# Designing a minibinder against a bacterial response regulator receiver domain

A phenylalanine on one of the target's helices sits in the middle of this site, with a tyrosine and a histidine on neighboring turns. The target is the receiver domain of a bacterial response regulator, and the binder is a 73-residue helical protein.

Target sequence: MDRTPLILLAERDPYAADFTEHFLRTEGYEVNRVLSAEDALTSAAENPPDVVVVDLLISGANGQRLCSQLLERTRAAVIAISSLASAEAAYSVGAAAFLQKPIEPLELVTEVQKMLNPDAPYPEGKQP

Starting binder: SPERRREFEEAVEEAYEFFVDMAREAGGYDLAEDPQARIYIRLLIRYLIRRYGEDDDEYEPIVERILDEVRRQ

Predicted structure:
Amino acid sequence: MDRTPLILLAERDPYAADFTEHFLRTEGYEVNRVLSAEDALTSAAENPPDVVVVDLLISGANGQRLCSQLLERTRAAVIAISSLASAEAAYSVGAAAFLQKPIEPLELVTEVQKMLNPDAPYPEGKQP
Amino acid sequence: SPERRREFEEAVEEAYEFFVDMAREAGGYDLAEDPQARIYIRLLIRYLIRRYGEDDDEYEPIVERILDEVRRQ
């Protein structure tokens, strides 16, 4: 509540990463950005995130393993993103949500808000 | 409201700067003609219009302004 939520963005495509970081920062979140599964695990250990956004293809087929490792090692909820139309792989490893690229900003922001405030009313009203 | 309108206008200007900076860093690549960049411009502007509750008729003029500014880089 009193601190800025930290989002870890694990995305290798530079256009997608720049775009996603931009609108997350517009919403007032802090963003740590990594290009590999190894850096995602290192960054999460050094600066524990509140939410992780993971491209399932960040290291070829290793995105599902990365999701599992992040869920074991952090308290963060994981949102999986992909250019491929398959939610089943994401949910099988415990992702809380799945979004197909290119990401609709409102959809991602909505999922992030749900994970930061799981009991909050939806849609968002003005809060003090 | 006047405050909400100012916030929207500031956010739109930040979006202009973001895409212009991206175009400058593209090293001569024509970002205004890149299909993926055009999709991202449209997604961001639609999001801003909805986030700030502005009229949908502002969408195309803002997108075209951004594309024109990007093209000049």
């Amino acid at each position: 509540m009193d601190r800025t939520p930290l989002i870890l963005l694990a995305e290798r495509d530079p256009y997608a990463a720049d775009f996603t970081e931009h609108f997350l920062r517009t919403e007032g979140y802090e963003v740590n950005r990594v290009l590999s599964a190894e850096d995602a695990l290192t960054s999460a250990a050094e600066n524990p995130p509140d939410v992780v956004v993971v491209d399932l293809l960040i290291s070829g087929a290793n995105g599902q393993r990365l999701c599992s490792q992040l869920l074991e090692r952090t308290r963060a909820a994981v949102i999986a993103i992909s250019s491929l139309a398959s939610a089943e792989a994401a949910y099988s490893v415990g992702a809380a949500a799945f979004l197909q690229k290119p990401i609709e900003p409102l959809e991602l922001v909505t999922e992030v808000q749900k994970m930061l405030n799981p009991d909050a009313p939806y849609p968002e009203g003005k809060q003090p | 409201s006047p405050e909400r309108r100012r916030e929207f206008e500031e956010a739109v200007e930040e979006a202009y700067e973001f895409f212009v900076d991206m175009a400058r860093e593209a090293g001569g690549y024509d970002l205004a003609e890149d299909p993926q960049a055009r999709i991202y411009i449209r997604l961001l502007i639609r999001y801003l219009i909805r986030r700030y509750g502005e009229d949908d008729d502002e969408y195309e003029p803002i997108v075209e302004r951004i594309l024109d500014e990007v093209r000049r880089q």

All structures and outcomes here come from computation, and none has been measured in the lab.

Initially, the binder's first helix lies against target Tyr15, Asp18, Phe19 and His22. Its second runs from around target Tyr15 and Pro102, across Phe19, to Glu27 and Leu106. Each mutant is built on and compared with the template, meaning the best design so far.

## The second helix and the N-terminus

Binder leucine 43 to asparagine changes a side chain resting on target Phe19 and Pro102. The mutation is predicted to be harmful. No reliable bound arrangement emerges, possibly because an amide is poorly suited to lying between these nonpolar rings.

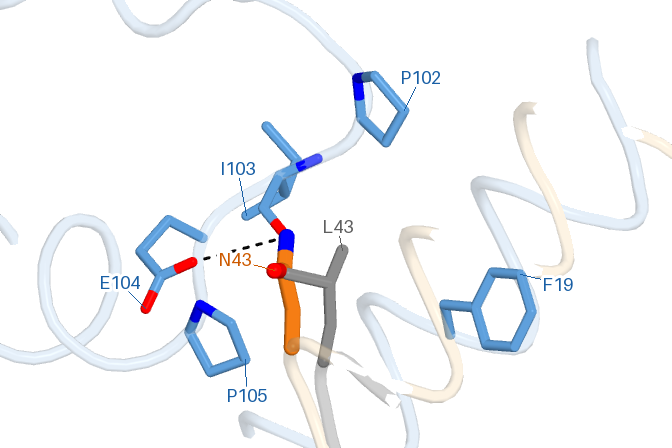
Leucine 43 to asparagine near target Phe19 and Pro102, with the old side chain in gray, the new one in orange and target residues in blue. Here and below, any dashes link polar atoms that lie close in one sampled model; the text follows the consensus of the predictions, so the two can differ.

Binder Arg51 lies against target Glu27 and forms a salt bridge with it. Mutating arginine 51 to histidine gives a design that is inferior by the score, and its placement on the target is uncertain. Histidine is shorter and mostly uncharged, so it probably cannot maintain the ion pair.

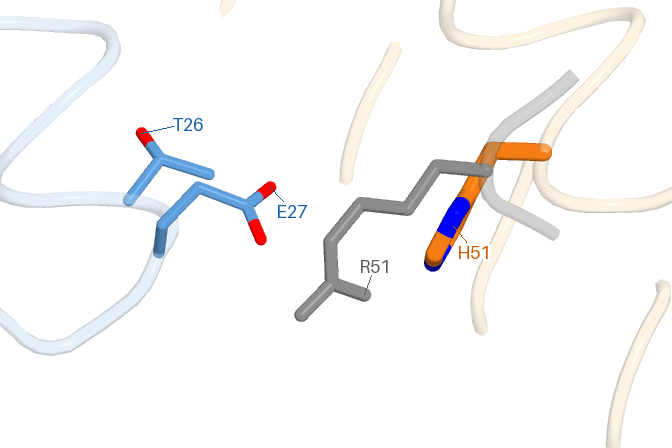
Arginine 51 to histidine, beside target Thr26 and Glu27.

Glutamate 3 to arginine reverses a charge near the binder's N-terminus, at a position with no consistent target contact. This is predicted to be neutral, and the template stays. The arginine finds no partner either. Elsewhere, binder Arg50 settles against target Leu106, while binder Glu25 approaches the similarly charged target Asp18.

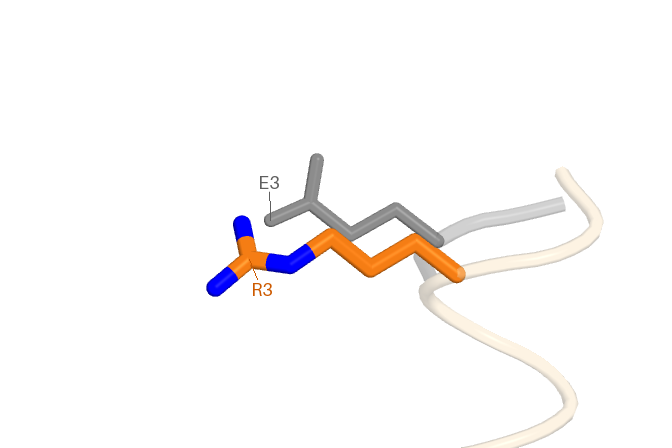
Glutamate 3 to arginine, with no target residue near enough to draw.

## Around target Tyr15, Phe19 and His22

Binder tyrosine 40 to aspartate replaces a ring that covers target Tyr15, Ala16 and Phe19. The mutant is predicted to bind more tightly and becomes the template. Asp40 still touches Tyr15 and Phe19, and now hydrogen bonds to Tyr15.

The surroundings shift too. Binder Phe19 meets target Phe19, binder Leu43 moves from target Phe19 and Pro102 toward Pro105, and binder Gln36 loses its hydrogen bond to target Asp13. The gain plausibly reflects both the new hydrogen bond and the repacking that a smaller side chain allows.

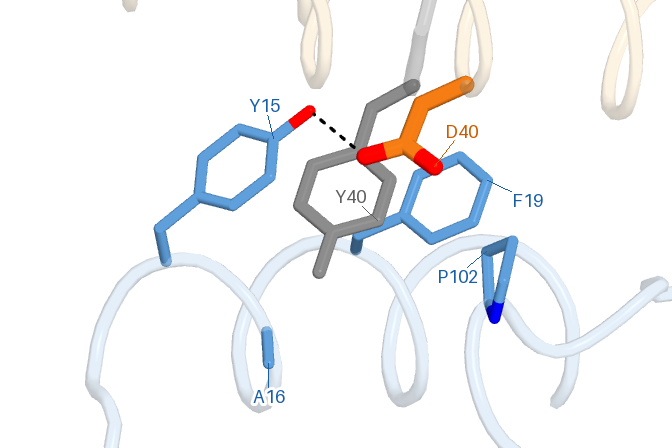
Tyrosine 40 to aspartate, among target Tyr15, Ala16, Phe19 and Pro102.

The next mutant combines alanine 15 to valine with phenylalanine 19 to tyrosine. Binder Ala15 only grazes target His22, while binder Phe19 leans on target Phe19. Together they are predicted to be strongly deleterious, and the complex can no longer be modelled with confidence. Both add bulk that may not fit, but neither can be blamed individually.

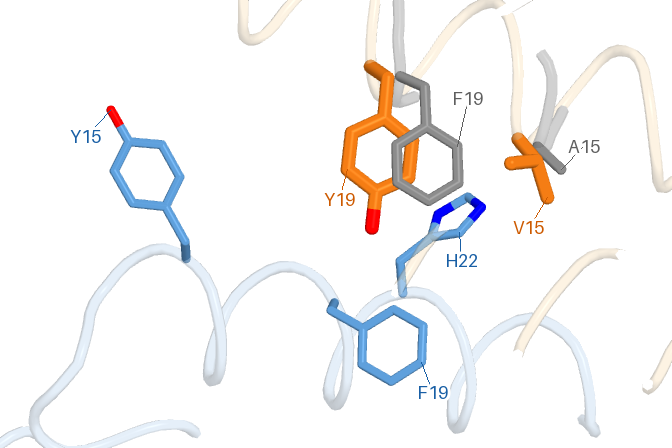
Alanine 15 to valine and phenylalanine 19 to tyrosine, near target Tyr15, Phe19 and His22.

Binder phenylalanine 19 to leucine alters that same contact with target Phe19. Weaker binding is predicted. The leucine still reaches Phe19, but binder Asp40 loses all contact with target Tyr15, including the hydrogen bond, and binder Leu43 leaves target Glu104. New packing by binder Met22 and Leu31 does not compensate. The ring may help hold the arrangement that lets Asp40 reach its partner.

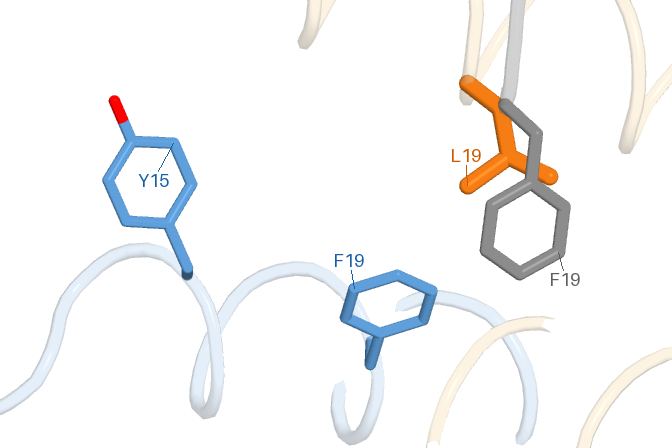
Phenylalanine 19 to leucine, facing target Tyr15 and Phe19.

Binder Phe18 spans target Asp18, Phe19 and His22. Changing phenylalanine 18 to leucine is predicted to be harmful. Leucine retains Asp18 and His22 but misses target Phe19, as binder Leu44 now does too, although binder Met22 picks up Asp18. A broad ring seems to cover this surface better.

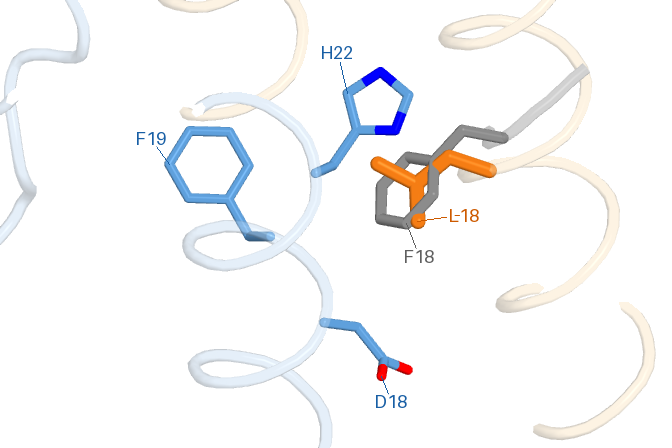
Phenylalanine 18 to leucine, alongside target Asp18, Phe19 and His22.

Leucine 44 to isoleucine reshapes a binder side chain seated against target Phe19 and His22. By the score, this mutant is far inferior, and it has no convincing binding mode. The two residues are isomers, so shape is the likely issue: isoleucine branches next to the backbone, which could disturb either this contact or the binder's own packing.

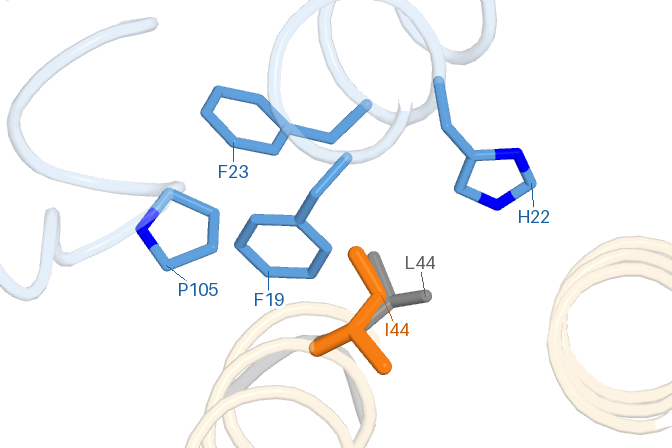
Leucine 44 to isoleucine, with target Phe19, His22, Phe23 and Pro105.

Binder alanine 15 to proline revisits the light contact with target His22. The mutation is predicted to be very harmful, leaving the docking unresolved. Proline lacks the backbone NH needed for helical hydrogen bonding, so it probably distorts the helix carrying binder Phe18 and Phe19.

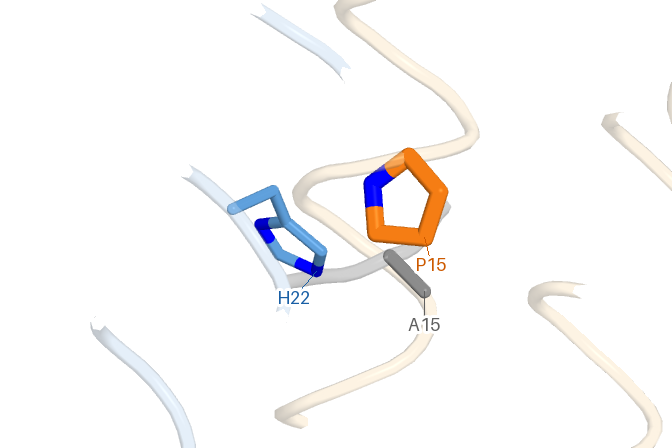
Alanine 15 to proline, next to target His22.

## The Pro102–Pro105 stretch and nearby positions

In the current template, binder Leu43 contacts target Glu104 and Pro105. With leucine 43 to methionine, the design is predicted to bind more weakly. Methionine keeps both contacts and adds target Ile103, so the contacts alone do not explain the loss. Touching more of the target need not mean a better fit.

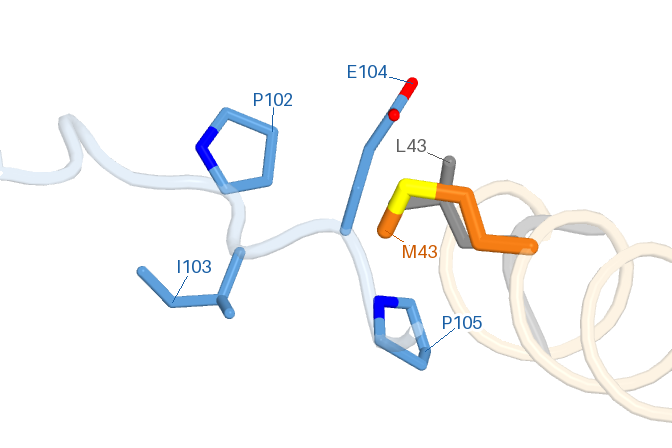
Leucine 43 to methionine, along target Pro102, Ile103, Glu104 and Pro105.

Glutamate 14 to aspartate is paired with aspartate 68 to alanine. Binder Glu14 just brushes target His22, and Asp68, on the third helix, has no lasting target contact. The pair is predicted to be harmless but offers no gain, so it is not kept. Asp14 brushes His22 as before and Ala68 stays out of the interface, consistent with both positions being peripheral.

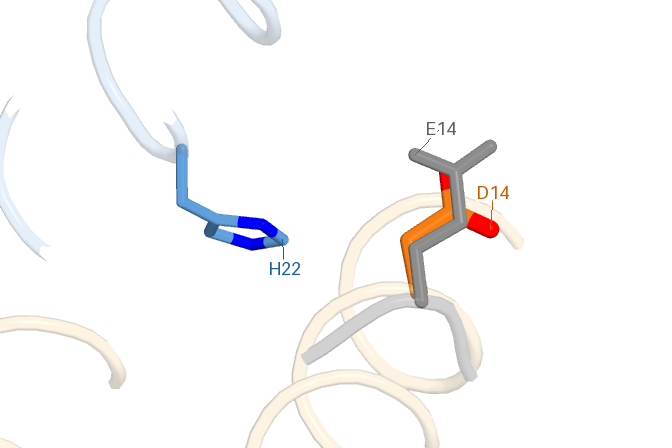
Glutamate 14 to aspartate, near target His22.

Another double mutant has aspartate 40 to arginine and leucine 43 to glutamate. Binder Asp40 hydrogen bonds to target Tyr15 and touches Phe19, while Leu43 lies on target Glu104 and Pro105. Much weaker binding is predicted, with no dependable structure for the complex. Arginine may be too long for the aspartate's niche, and glutamate could be repelled by Glu104, but their effects cannot be separated.

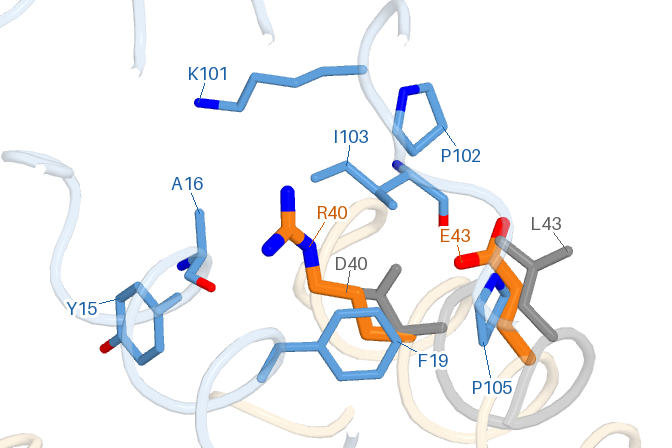
Aspartate 40 to arginine and leucine 43 to glutamate, near target Tyr15, Phe19, Pro102 and Pro105.

## Around target Thr26, Glu27 and Leu106

Binder arginine 51 to glutamate reverses the charge at the salt bridge with target Glu27. This is predicted to be severely deleterious, and the binder cannot be placed confidently. Attraction presumably turns into repulsion. Taken with the histidine mutant, it suggests that this position needs a positive charge with enough reach.

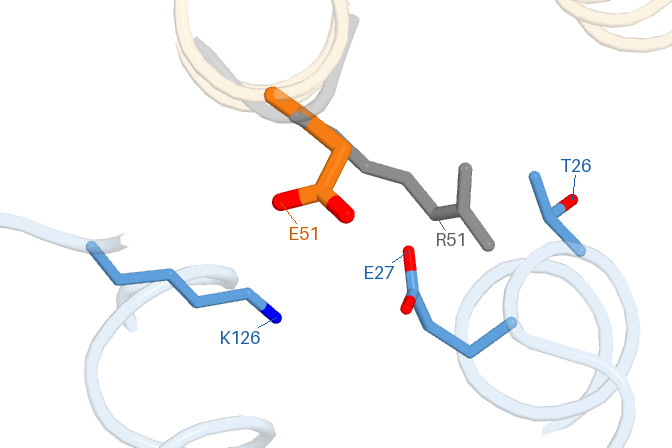
Arginine 51 to glutamate, with target Thr26, Glu27 and Lys126.

Binder Tyr47 hydrogen bonds to target Glu27 and nestles against Pro105, Leu106 and Val109. Tyrosine 47 to histidine ranks as greatly inferior by the score. No trustworthy complex results, perhaps because the smaller, more polar ring cannot both cover the hydrophobic patch and reach the glutamate.

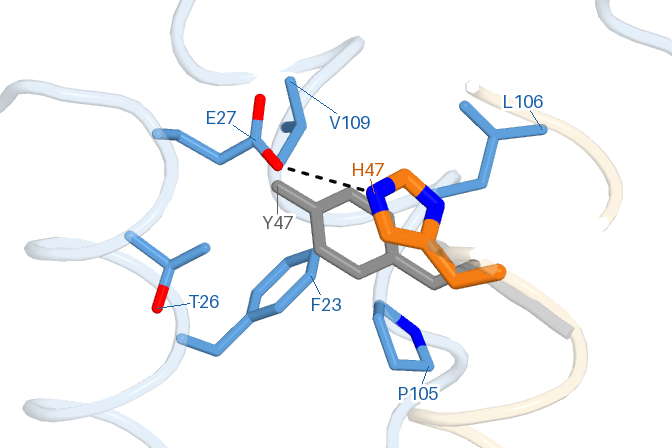
Tyrosine 47 to histidine, surrounded by target Phe23, Glu27, Pro105, Leu106 and Val109.

Tyrosine 52 to leucine changes a binder residue that only skims target Thr26. The mutant is predicted to bind far more weakly, and its position on the target is uncertain. So light a contact does not explain so large an effect. The tyrosine may instead support the binder's own structure.

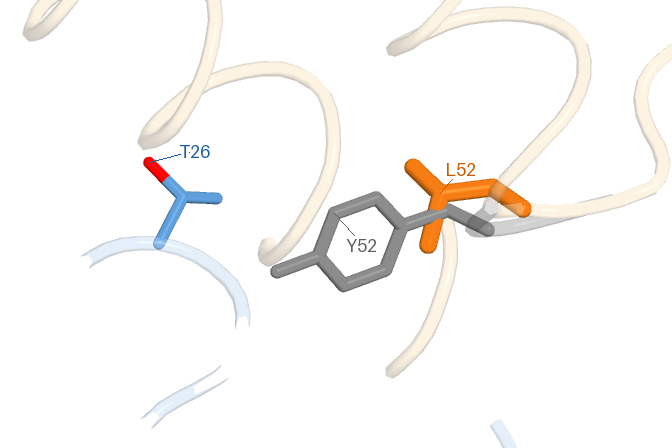
Tyrosine 52 to leucine, close to target Thr26.

Binder tyrosine 52 to asparagine puts a small polar group at the same Thr26 contact. It is predicted to be deleterious, though less so than leucine. Asn52 has no persistent target contact, while binder Gln36 gains one with target Tyr15. Tyrosine is favored over both replacements, but the contacts do not reveal why asparagine is the milder one.

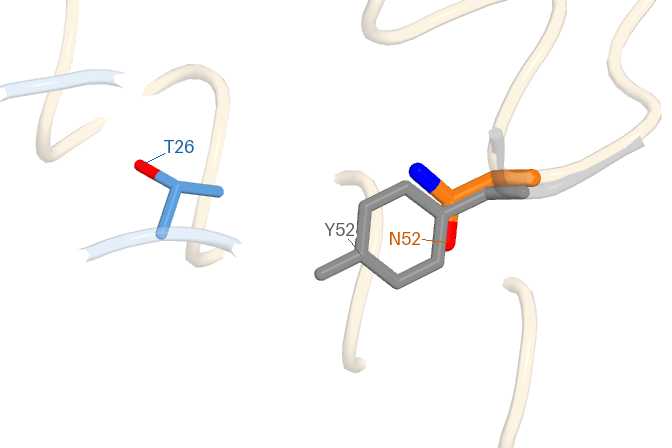
Tyrosine 52 to asparagine, close to target Thr26.

Binder Arg50 makes only glancing contact with target Leu106 and Lys126. Arginine 50 to valine is predicted to be beneficial, and this mutant takes over as the template. Valine sits against target Leu106 and Gly125. A compact nonpolar group probably suits the leucine better, and removing a positive charge near Lys126 may also help.

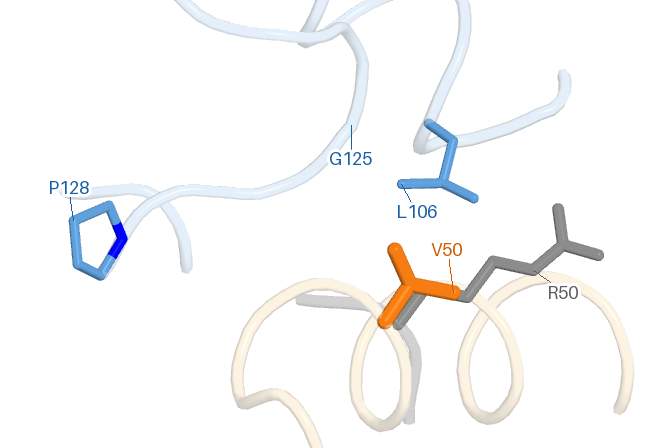
Arginine 50 to valine, with target Leu106, Gly125 and Pro128.

## Target Asp18 and the flanks of Phe19

Binder methionine 22 to histidine swaps a side chain resting on target Tyr15. The predicted effect is neutral, so methionine stays. The histidine keeps the Tyr15 contact and adds packing and a hydrogen bond with target Asp18. Binder Phe18 also gains target Tyr15, and binder Tyr47 gains target Phe23. These additions bring no clear benefit, perhaps partly because an exposed hydrogen bond merely replaces bonds to water.

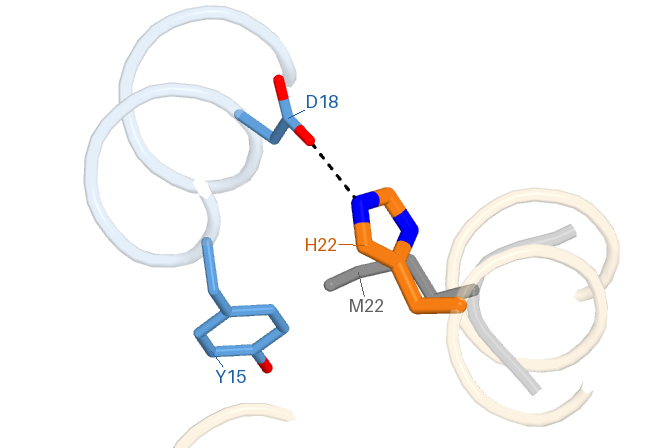
Methionine 22 to histidine, beside target Tyr15 and Asp18.

Glutamate 25 to lysine comes together with leucine 43 to serine. Binder Glu25 has no regular target contact, and Leu43 lies against target Glu104 and Pro105. The combination is predicted to be helpful and becomes the template. Lys25 lightly touches target Asp18, while Ser43 grazes target Phe19, Ile103 and Pro105. Lysine may improve the charge match with Asp18, and serine may let the helix settle where larger residues fit less well. Neither is tested alone, so the credit belongs to the pair.

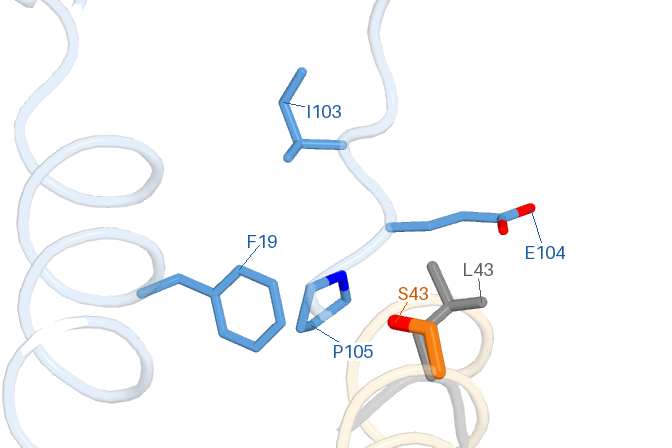
Leucine 43 to serine, near target Phe19, Ile103, Glu104 and Pro105.

## What this target wants from a binder

The best design carries tyrosine 40 to aspartate, arginine 50 to valine, glutamate 25 to lysine and leucine 43 to serine. It is far superior to the starting binder by the score, and its interface is modelled with confidence.

Final binder: SPERRREFEEAVEEAYEFFVDMARKAGGYDLAEDPQARIDIRSLIRYLIVRYGEDDDEYEPIVERILDEVRRQ

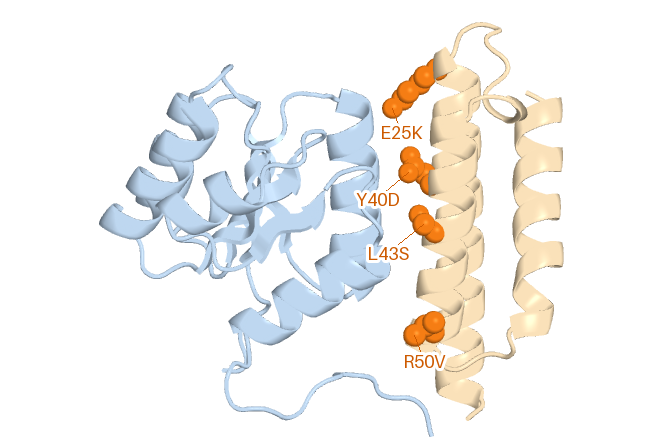
The final complex, with the target in pale blue, the binder in pale orange and side chains that differ from the start as orange spheres.

Around target Phe19 and His22, the predictions favor closely fitting hydrophobic side chains: phenylalanine at binder positions 18 and 19, and leucine at 44. Beside them, aspartate at 40 supplies a hydrogen bond to target Tyr15. Binder Met22 on Tyr15, Ile39 on target Pro102 and Arg4 on target Pro128 line the edges.

Target Glu27 is best served by a salt bridge from binder Arg51 and a hydrogen bond from Tyr47, whose ring also covers target Pro105, Leu106 and Val109. A small hydrophobic residue at binder position 50 adds to the packing on Leu106. Serine at 43 and lysine at 25 are favored as a pair, and Tyr52 is worth keeping despite its slight contact.

The predictions argue against an acid facing target Glu27, histidine at binder position 47 or 51, and proline at 15. They also disfavor asparagine or methionine at 43, and even conservative swaps among the hydrophobic residues around target Phe19.